The target is ThiS, a bacterial sulfur carrier protein: MEGLGCRNPRECRVMRLTVNGESRETDAGTLESLFKSLQLNPSLLLVEYNGKALLRSEWGDVSLGEGDNLELMSISAGG

The starting binder is a nanobody: QVQLQESGGGLVQAGDSLRLSCAASGRISNFLLMGWFRQAPGKEREFVAASWKSEIYADSVKGRFTISRNNAKNTVYLQMNSLKPEDTAVYYCVAVKEPLQLSSEGNGGYSYWGQGTQVTVSS

Modelled complex:
């Protein structure tokens, strides 16, 4: 139970998301910061947010929250 | 096992239209996604359009390009209207059969790519 000792609000902004069917804890509030933390290349990524496939221009409109569900499709070169 | 073959590329003038086709060999009725990427010389490959849970487009092509799919023919199409010189690139067909699997340390995924078809738009 890492993080239970948080003493201020910024340190306790870890939330729990579902990403491709797996639960994850993250302090990322935006899609771009989440992708960076997962070491994913955004230019090769497609996103479904809570059942809605997003246009690239819509990524900036998303504020990630507790219990959000993401499906990510990474299209890697050559396999 | 799966092979993708693009066709329909060529040299056109700005403002013209082209239609790209990509036929898959083998059984592809269960691809989760078929789509298109492009790569201009000296640049990284960039997303253009995909038929996934819905039709998704790069911002630079939205309103000009239309993706469609014919599962009976194992074929995805890209209708490119109002072409601009900046659309010049090799266009690659892509197909994904399985969702990306993410582990706590990384991710996995597998996609099939075609060999590419050249689209050149002169001003």
């Amino acid at each position: 139970m890492e993080g239970l000792g948080c003493r201020n609000p910024r340190e306790c902004r870890v939330m729990r998301l579902t990403v491709n069917g797996e639960s994850r804890e993250t302090d990322a509030g935006t899609l771009e910061s989440l992708f960076k933390s997962l070491q994913l290349n955004p230019s090769l990524l497609l996103v479904e947010y809570n059942g809605k496939a997003l246009l690239r221009s819509e990524w900036g409109d998303v504020s990630l929250g507790e219990g959000d569900n993401l499906e990510l499709m990474s299209i890697s070169a050559g396999g | 096992q799966v092979q993708l073959q693009e066709s329909g590329g060529g040299l056109v003038q700005a403002g013209d239209s082209l239609r790209l086709s990509c036929a898959a060999s083998g059984r592809i009725s269960n691809f989760l996604l078929m789509g298109w990427f492009r790569q201009a010389p000296g640049k990284e490959r960039e997303f253009v359009a995909a038929s996934w849970k819905s039709e998704i487009y790069a911002d630079s092509v939205k309103g000009r390009f239309t993706i469609s799919r014919n599962n009976a023919k194992n074929t995805v199409y890209l209708q490119m209207n109002s072409l601009k010189p900046e659309d010049t690139a090799v266009y690659y067909c892509v197909a994904v059969k399985e969702p990306l699997q993410l582990s706590s340390e990384g991710n996995g995924g597998y996609s099939y790519w075609g060999q590419g078809t050249q689209v050149t738009v002169s001003s």

The site runs across the target's strands and neighboring loops. Leu44, Leu46, Met73 and Ile75 form a hydrophobic patch, with acidic Glu48 and Glu71 to one side and polar Ser57 and Ser76 at the margins. The nanobody approaches with all three CDR loops and part of its framework, and its residues are numbered sequentially along the chain rather than by an antibody scheme. Nothing here is measured: every structure is a model, and each effect on binding reflects how a prediction rates the interface.

The first candidate carries Lys53Arg in CDR2 and is predicted to bind more tightly than the starting design. Lysine forms a salt bridge with the target's Glu48, whereas arginine pairs with both Glu48 and Glu71. Its broad, positively charged guanidinium group can span neighboring carboxylates, which probably outweighs the loss of the binder's Trp52 contact with Val47 and its Leu100 backbone hydrogen bond to Asn20. This candidate becomes the parent sequence, the best so far and the basis for the next substitution.

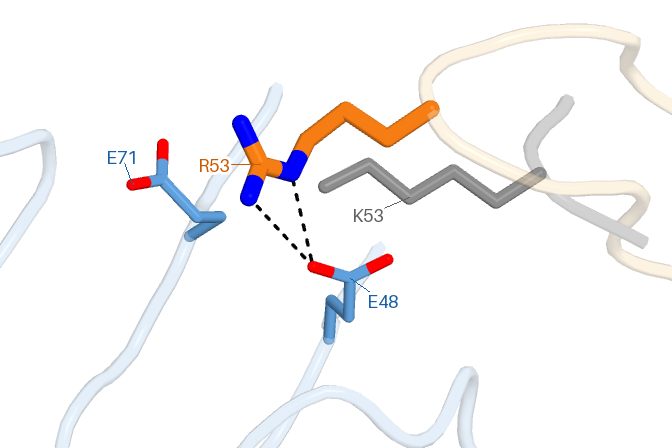
Lys53Arg beside the target's Glu48 and Glu71, with the old side chain in gray, the new one in orange and target residues in blue. Dashes in these pictures mark polar contacts in a single prediction; the text goes by what most predictions agree on, which may be fewer bonds.

Next door, Ser54Gln also scores above its parent. The short serine only grazes the target's Glu48 and Ala53. Glutamine hydrogen bonds to Glu48 and the Gly51 backbone while resting against Ala53, so the likely benefit is an amide with enough reach to find partners. The binder's Lys62 and Leu102 also pick up contacts with Leu55 and Asn20, respectively. Gln54 is carried forward.

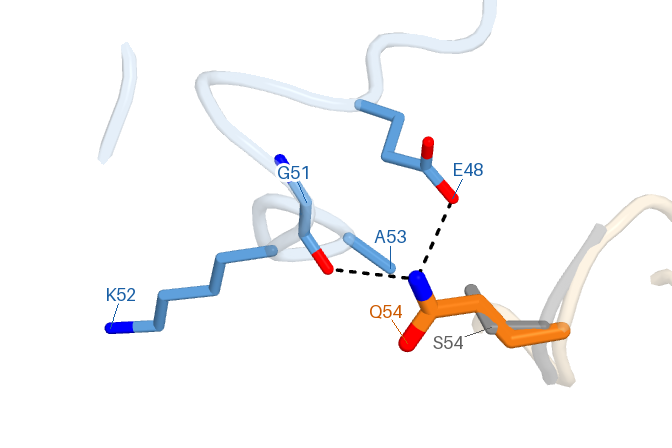
Ser54Gln with the target's Glu48, Gly51, Lys52 and Ala53.

Combining Trp52His in CDR2 with Val96Trp and Leu102Ser in CDR3 makes predicted binding far weaker, and the model cannot place the nanobody with confidence. In the parent, Trp52 covers the target's Leu46, Glu71, Leu72 and Met73, Val96 meets Met73, and Leu102 lies along Val19, Asn20, Arg24 and Leu40. Two of the substitutions remove hydrophobic surface and the other adds bulk. Any of them could be responsible, and all are discarded.

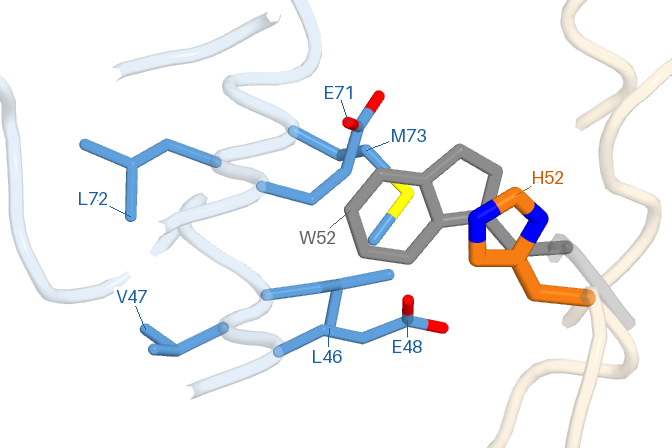
Trp52His with the target's Leu46, Val47, Glu48, Glu71, Leu72 and Met73.

Ser111Ala, in CDR3, is expected to hurt. Serine hydrogen bonds to both the backbone and the side chain of the target's Ser76. Alanine has no hydroxyl, and manages only a backbone-to-backbone bond there and a contact with Ile75. Several contacts shift elsewhere, and the binder's Gln54 loses its bond to Glu48. This margin of the site seems to suit a small polar side chain, so serine stays.

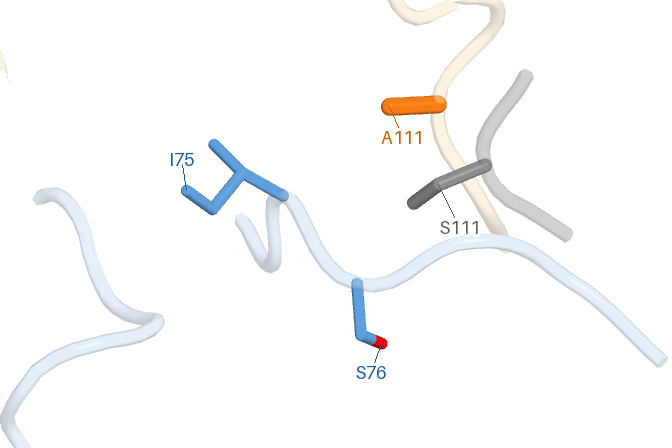
Ser111Ala with the target's Ile75 and Ser76.

With Glu105Asp in CDR3, predicted binding is essentially unchanged. The glutamate has no lasting contact with the target, and the shorter aspartate just brushes Gln39. The binder's Ser111 loses some packing against Ser76, but keeping the same charge at a peripheral position appears to matter little. The parent sequence is retained.

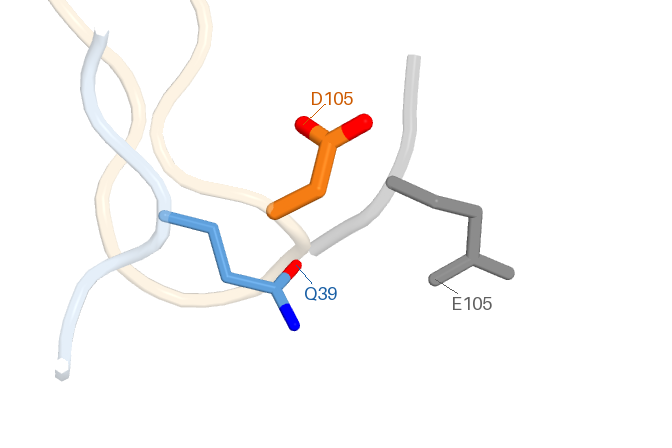
Glu105Asp near the target's Gln39, with the old binder superimposed on the new pose.

Back in CDR2, the Arg53Tyr candidate scores far below the parent. Tyrosine still lies against the target's Glu48 and Glu71, but being neutral, it forms neither salt bridge. Other binder contacts go too: Leu33 with Ile75, Ile56 with Leu46, and Asp59 with the Arg56 backbone. Filling the space beside two carboxylates is apparently no replacement for balancing their charge, and arginine is kept.

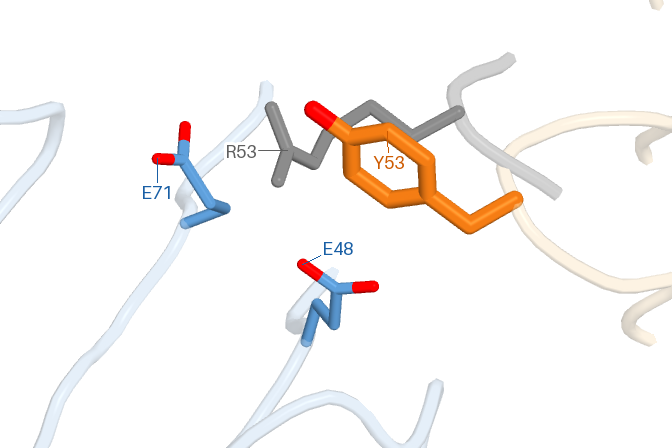
Arg53Tyr with the target's Glu48 and Glu71.

The CDR3 substitution Ser103Thr scores about level with the parent. Both side chains make only glancing contact with the target's Arg24, so the added methyl group has little to work with. A new contact between the binder's Val94 and the target's Ile75 brings no clear benefit, and the substitution is not adopted.

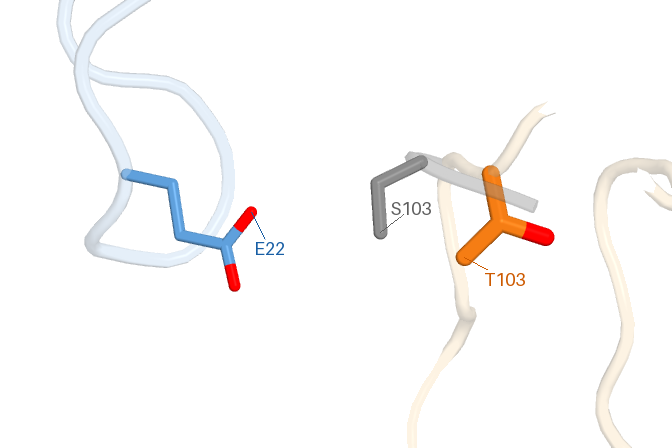
Ser103Thr near the target's Glu22.

Val96Tyr, on its own, is predicted to bind much more weakly, with no reliable placement of the nanobody. The compact CDR3 valine sits against the target's Met73, where a large aromatic ring may simply not fit. Crowding would also be consistent with the earlier candidate containing Val96Trp, although its other substitutions may have contributed. Valine remains.

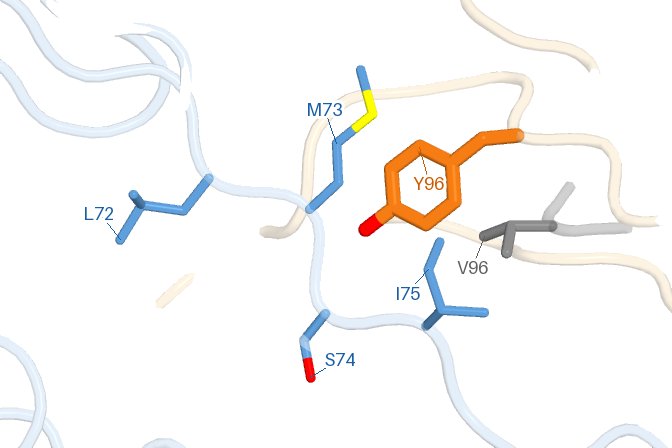
Val96Tyr with the target's Leu72, Met73, Ser74 and Ile75.

The next candidate joins Trp52Tyr and Glu55Leu in CDR2 with Leu102Asp in CDR3, and predicted binding is sharply reduced. Again the model finds no convincing arrangement of the complex. Tyrosine offers a smaller ring than tryptophan to the target's Leu46 and Met73, and aspartate puts a charge where leucine met Val19 and Leu40. The binder's Glu55 had only skimmed the target's Ala53. These effects cannot be separated, and none of the substitutions is kept.

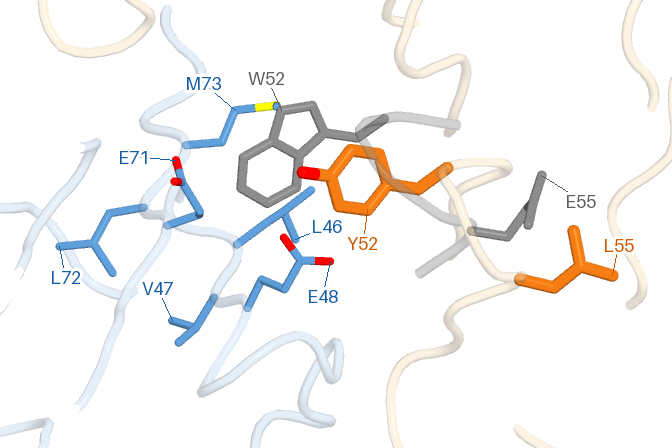
Trp52Tyr and Glu55Leu, with the target's Leu46, Val47, Glu48, Glu71, Leu72 and Met73.

Arg53Phe scores below the parent, though by less than tyrosine did. The ring leaves the target's Glu71 and settles against Glu48, Gly51, Lys52 and Ala53. Both salt bridges vanish, the binder's Trp52 shifts off Glu71 and Leu72, and Gln54 no longer bonds to Glu48. The contacts do not settle why the two aromatics differ, but both results point to a need for positive charge here. Arg53 stays.

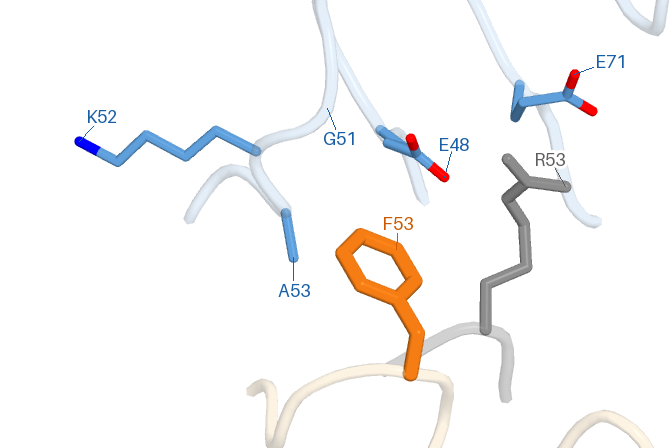
Arg53Phe with the target's Glu48, Gly51, Lys52, Ala53 and Glu71.

In CDR1, Leu32Ile gives stronger predicted binding. Both isomers lean on the target's Met73, and the only other difference is that the binder's Leu102 loses touch with Asn20. Branching closer to the backbone might fit the methionine better or steady the loop, but the contacts alone do not explain the gain. This candidate is the new parent sequence.

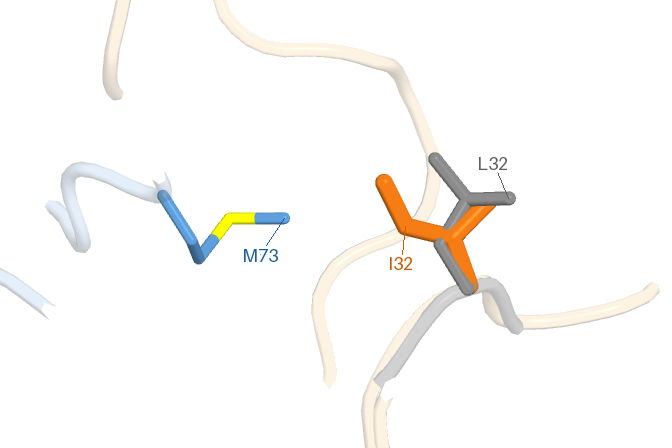
Leu32Ile with the target's Met73.

Asp59Gln, at the far end of CDR2, is expected to hurt considerably. Aspartate hydrogen bonds to the backbone of the target's Arg56 and Ser57 as well as to the Ser57 side chain, and glutamine keeps only the side-chain bond. These target residues lie in a short helix, and a compact carboxylate is well suited to accepting bonds from exposed backbone NH groups. The longer, neutral amide probably cannot reproduce that arrangement, so aspartate is retained.

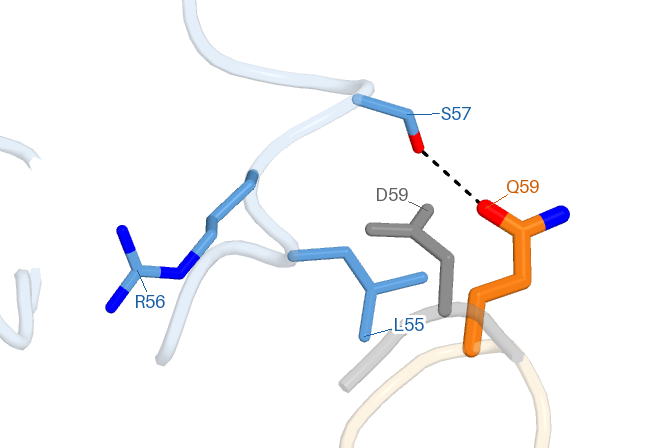
Asp59Gln with the target's Leu55, Arg56 and Ser57.

Tyr110Ala in CDR3 leaves predicted binding about where it was. Neither residue engages the target consistently. The binder's Leu102 slips away from Val19 and Arg24 at no evident cost, suggesting that those contacts contribute little. The parent sequence stays as it is.

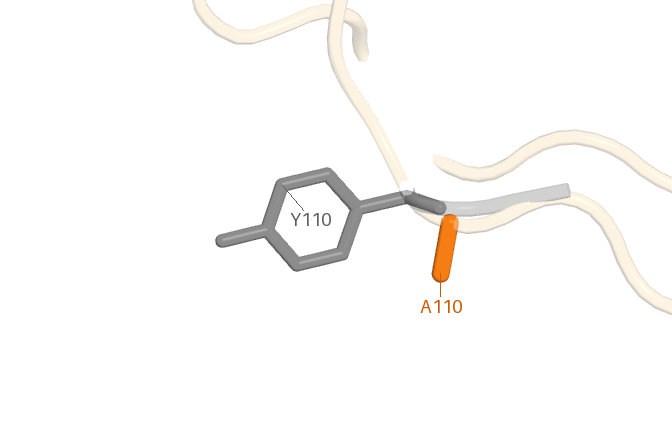
Tyr110Ala, with no target residue close enough to draw.

For Asn30Ser in CDR1, the prediction is likewise neither better nor worse. One small polar residue replaces another at a position without persistent target contacts, and the rest of the interface holds still. It is not carried forward.

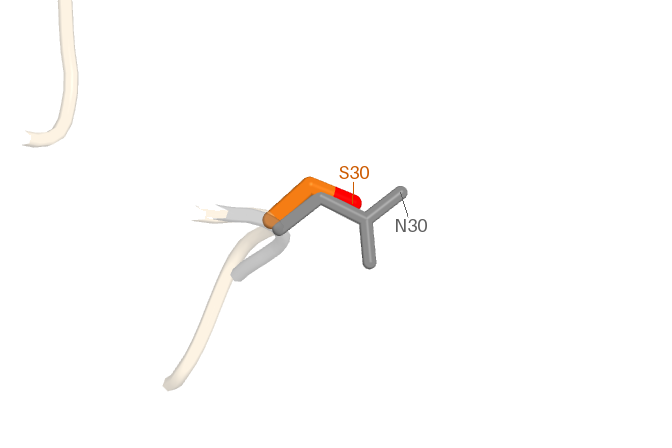
Asn30Ser, with no target residue within drawing range.

The Tyr112Ile candidate is predicted to bind more weakly. Neither side chain at this CDR3 position makes steady contact with the target, so the contacts offer no explanation. Because it lies between the binder's Ser111 and Trp113, which both bond to Ser76, the tyrosine may help support that stretch of chain. It is kept.

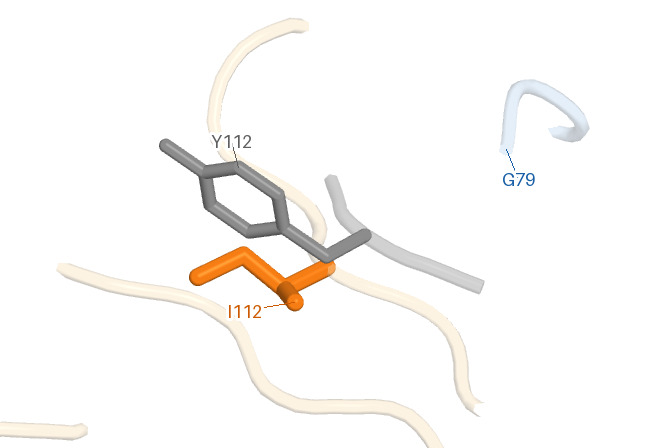
Tyr112Ile near the target's Gly79.

With Glu55Thr and Tyr57Phe in CDR2 together with Tyr110Ala in CDR3, predicted binding is improved. Old and new residues behave alike: the binder's position 55 grazes the target's Ala53, position 57 grazes Leu55, and position 110 stays clear. The binder's Leu100 and Leu102 lose contacts with Ser74 and Arg24, respectively, so new contacts cannot account for the gain. Tyr110Ala alone was neutral, which hints at the CDR2 pair, perhaps through removing a negative charge near an acidic surface, but no single substitution can be credited. All three enter the parent sequence.

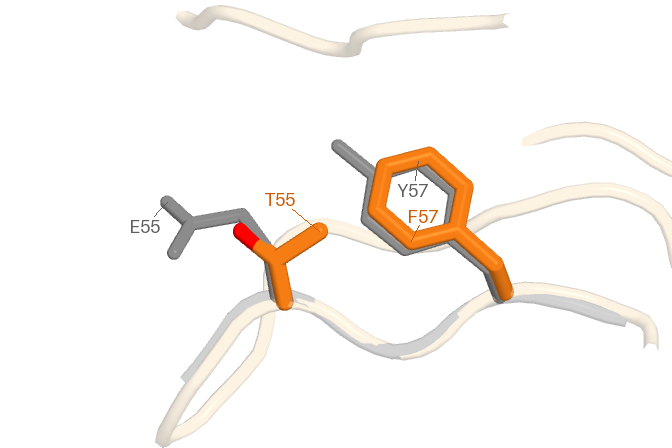
Glu55Thr and Tyr57Phe, with no target residue near enough to show.

Shrinking one of those residues with Phe57Val produces a candidate that scores below the parent. Valine, like phenylalanine, makes only slight contact with the target's Leu55, but the binder's Lys62 now loses its hold on that leucine. The aromatic ring may help organize this part of the nanobody, and phenylalanine stays.

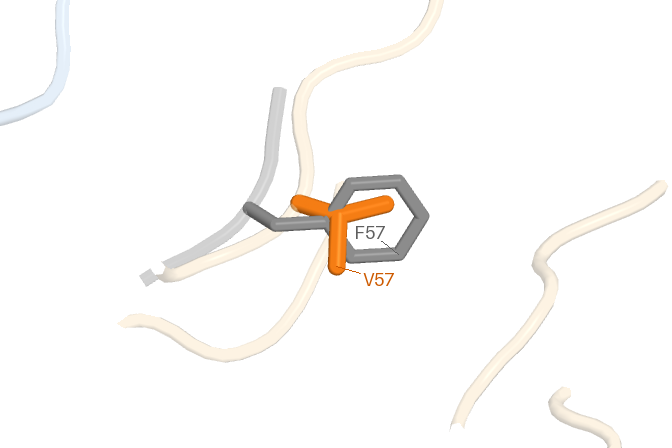
Phe57Val, with no target residue close enough to appear.

The best design overall therefore carries Leu32Ile, Lys53Arg, Ser54Gln, Glu55Thr, Tyr57Phe and Tyr110Ala. It is predicted to bind far more tightly than the starting nanobody, with a confidently modelled interface.

Its sequence is: QVQLQESGGGLVQAGDSLRLSCAASGRISNFILMGWFRQAPGKEREFVAASWRQTIFADSVKGRFTISRNNAKNTVYLQMNSLKPEDTAVYYCVAVKEPLQLSSEGNGGASYWGQGTQVTVSS

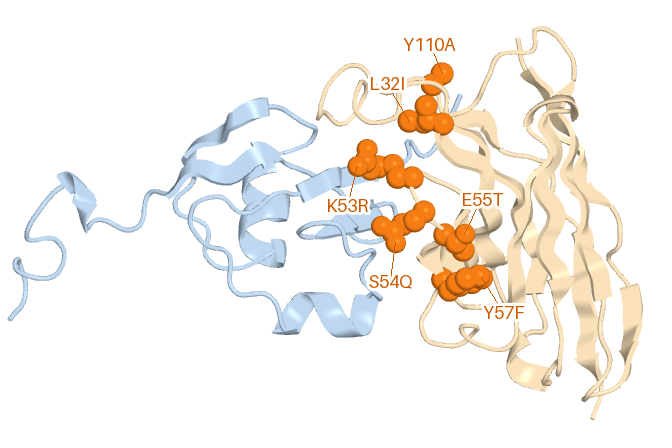
The final complex, with the target in pale blue, the binder in pale orange and side chains that differ from the start as orange spheres.

Against ThiS, the predictions favor a closely fitted hydrophobic center. The binder's Ile32 and compact Val96 meet the target's Met73, Trp52 spans Leu46 and Met73, and Leu33, Phe37, Phe47, Ile56 and Trp113 share the cover of Leu44, Leu46 and Ile75. Most of these were never varied, and Trp52 only alongside other substitutions, so their individual importance is inferred from the structure.

Around that center, the predictions favor polar side chains matched in charge and reach: arginine at binder position 53 for the target's Glu48 and Glu71, glutamine at 54 for Glu48 and the Gly51 backbone, aspartate at 59 for Arg56 and Ser57, and serine at 111 for Ser76. They disfavor neutral aromatics at 53, bulky rings at 96, a longer neutral residue at 59 and loss of the hydroxyl at 111. Binder positions 30, 103, 105 and 110 tolerate the changes tried, but the aromatic rings at 57 and 112 appear worth keeping even with little direct contact.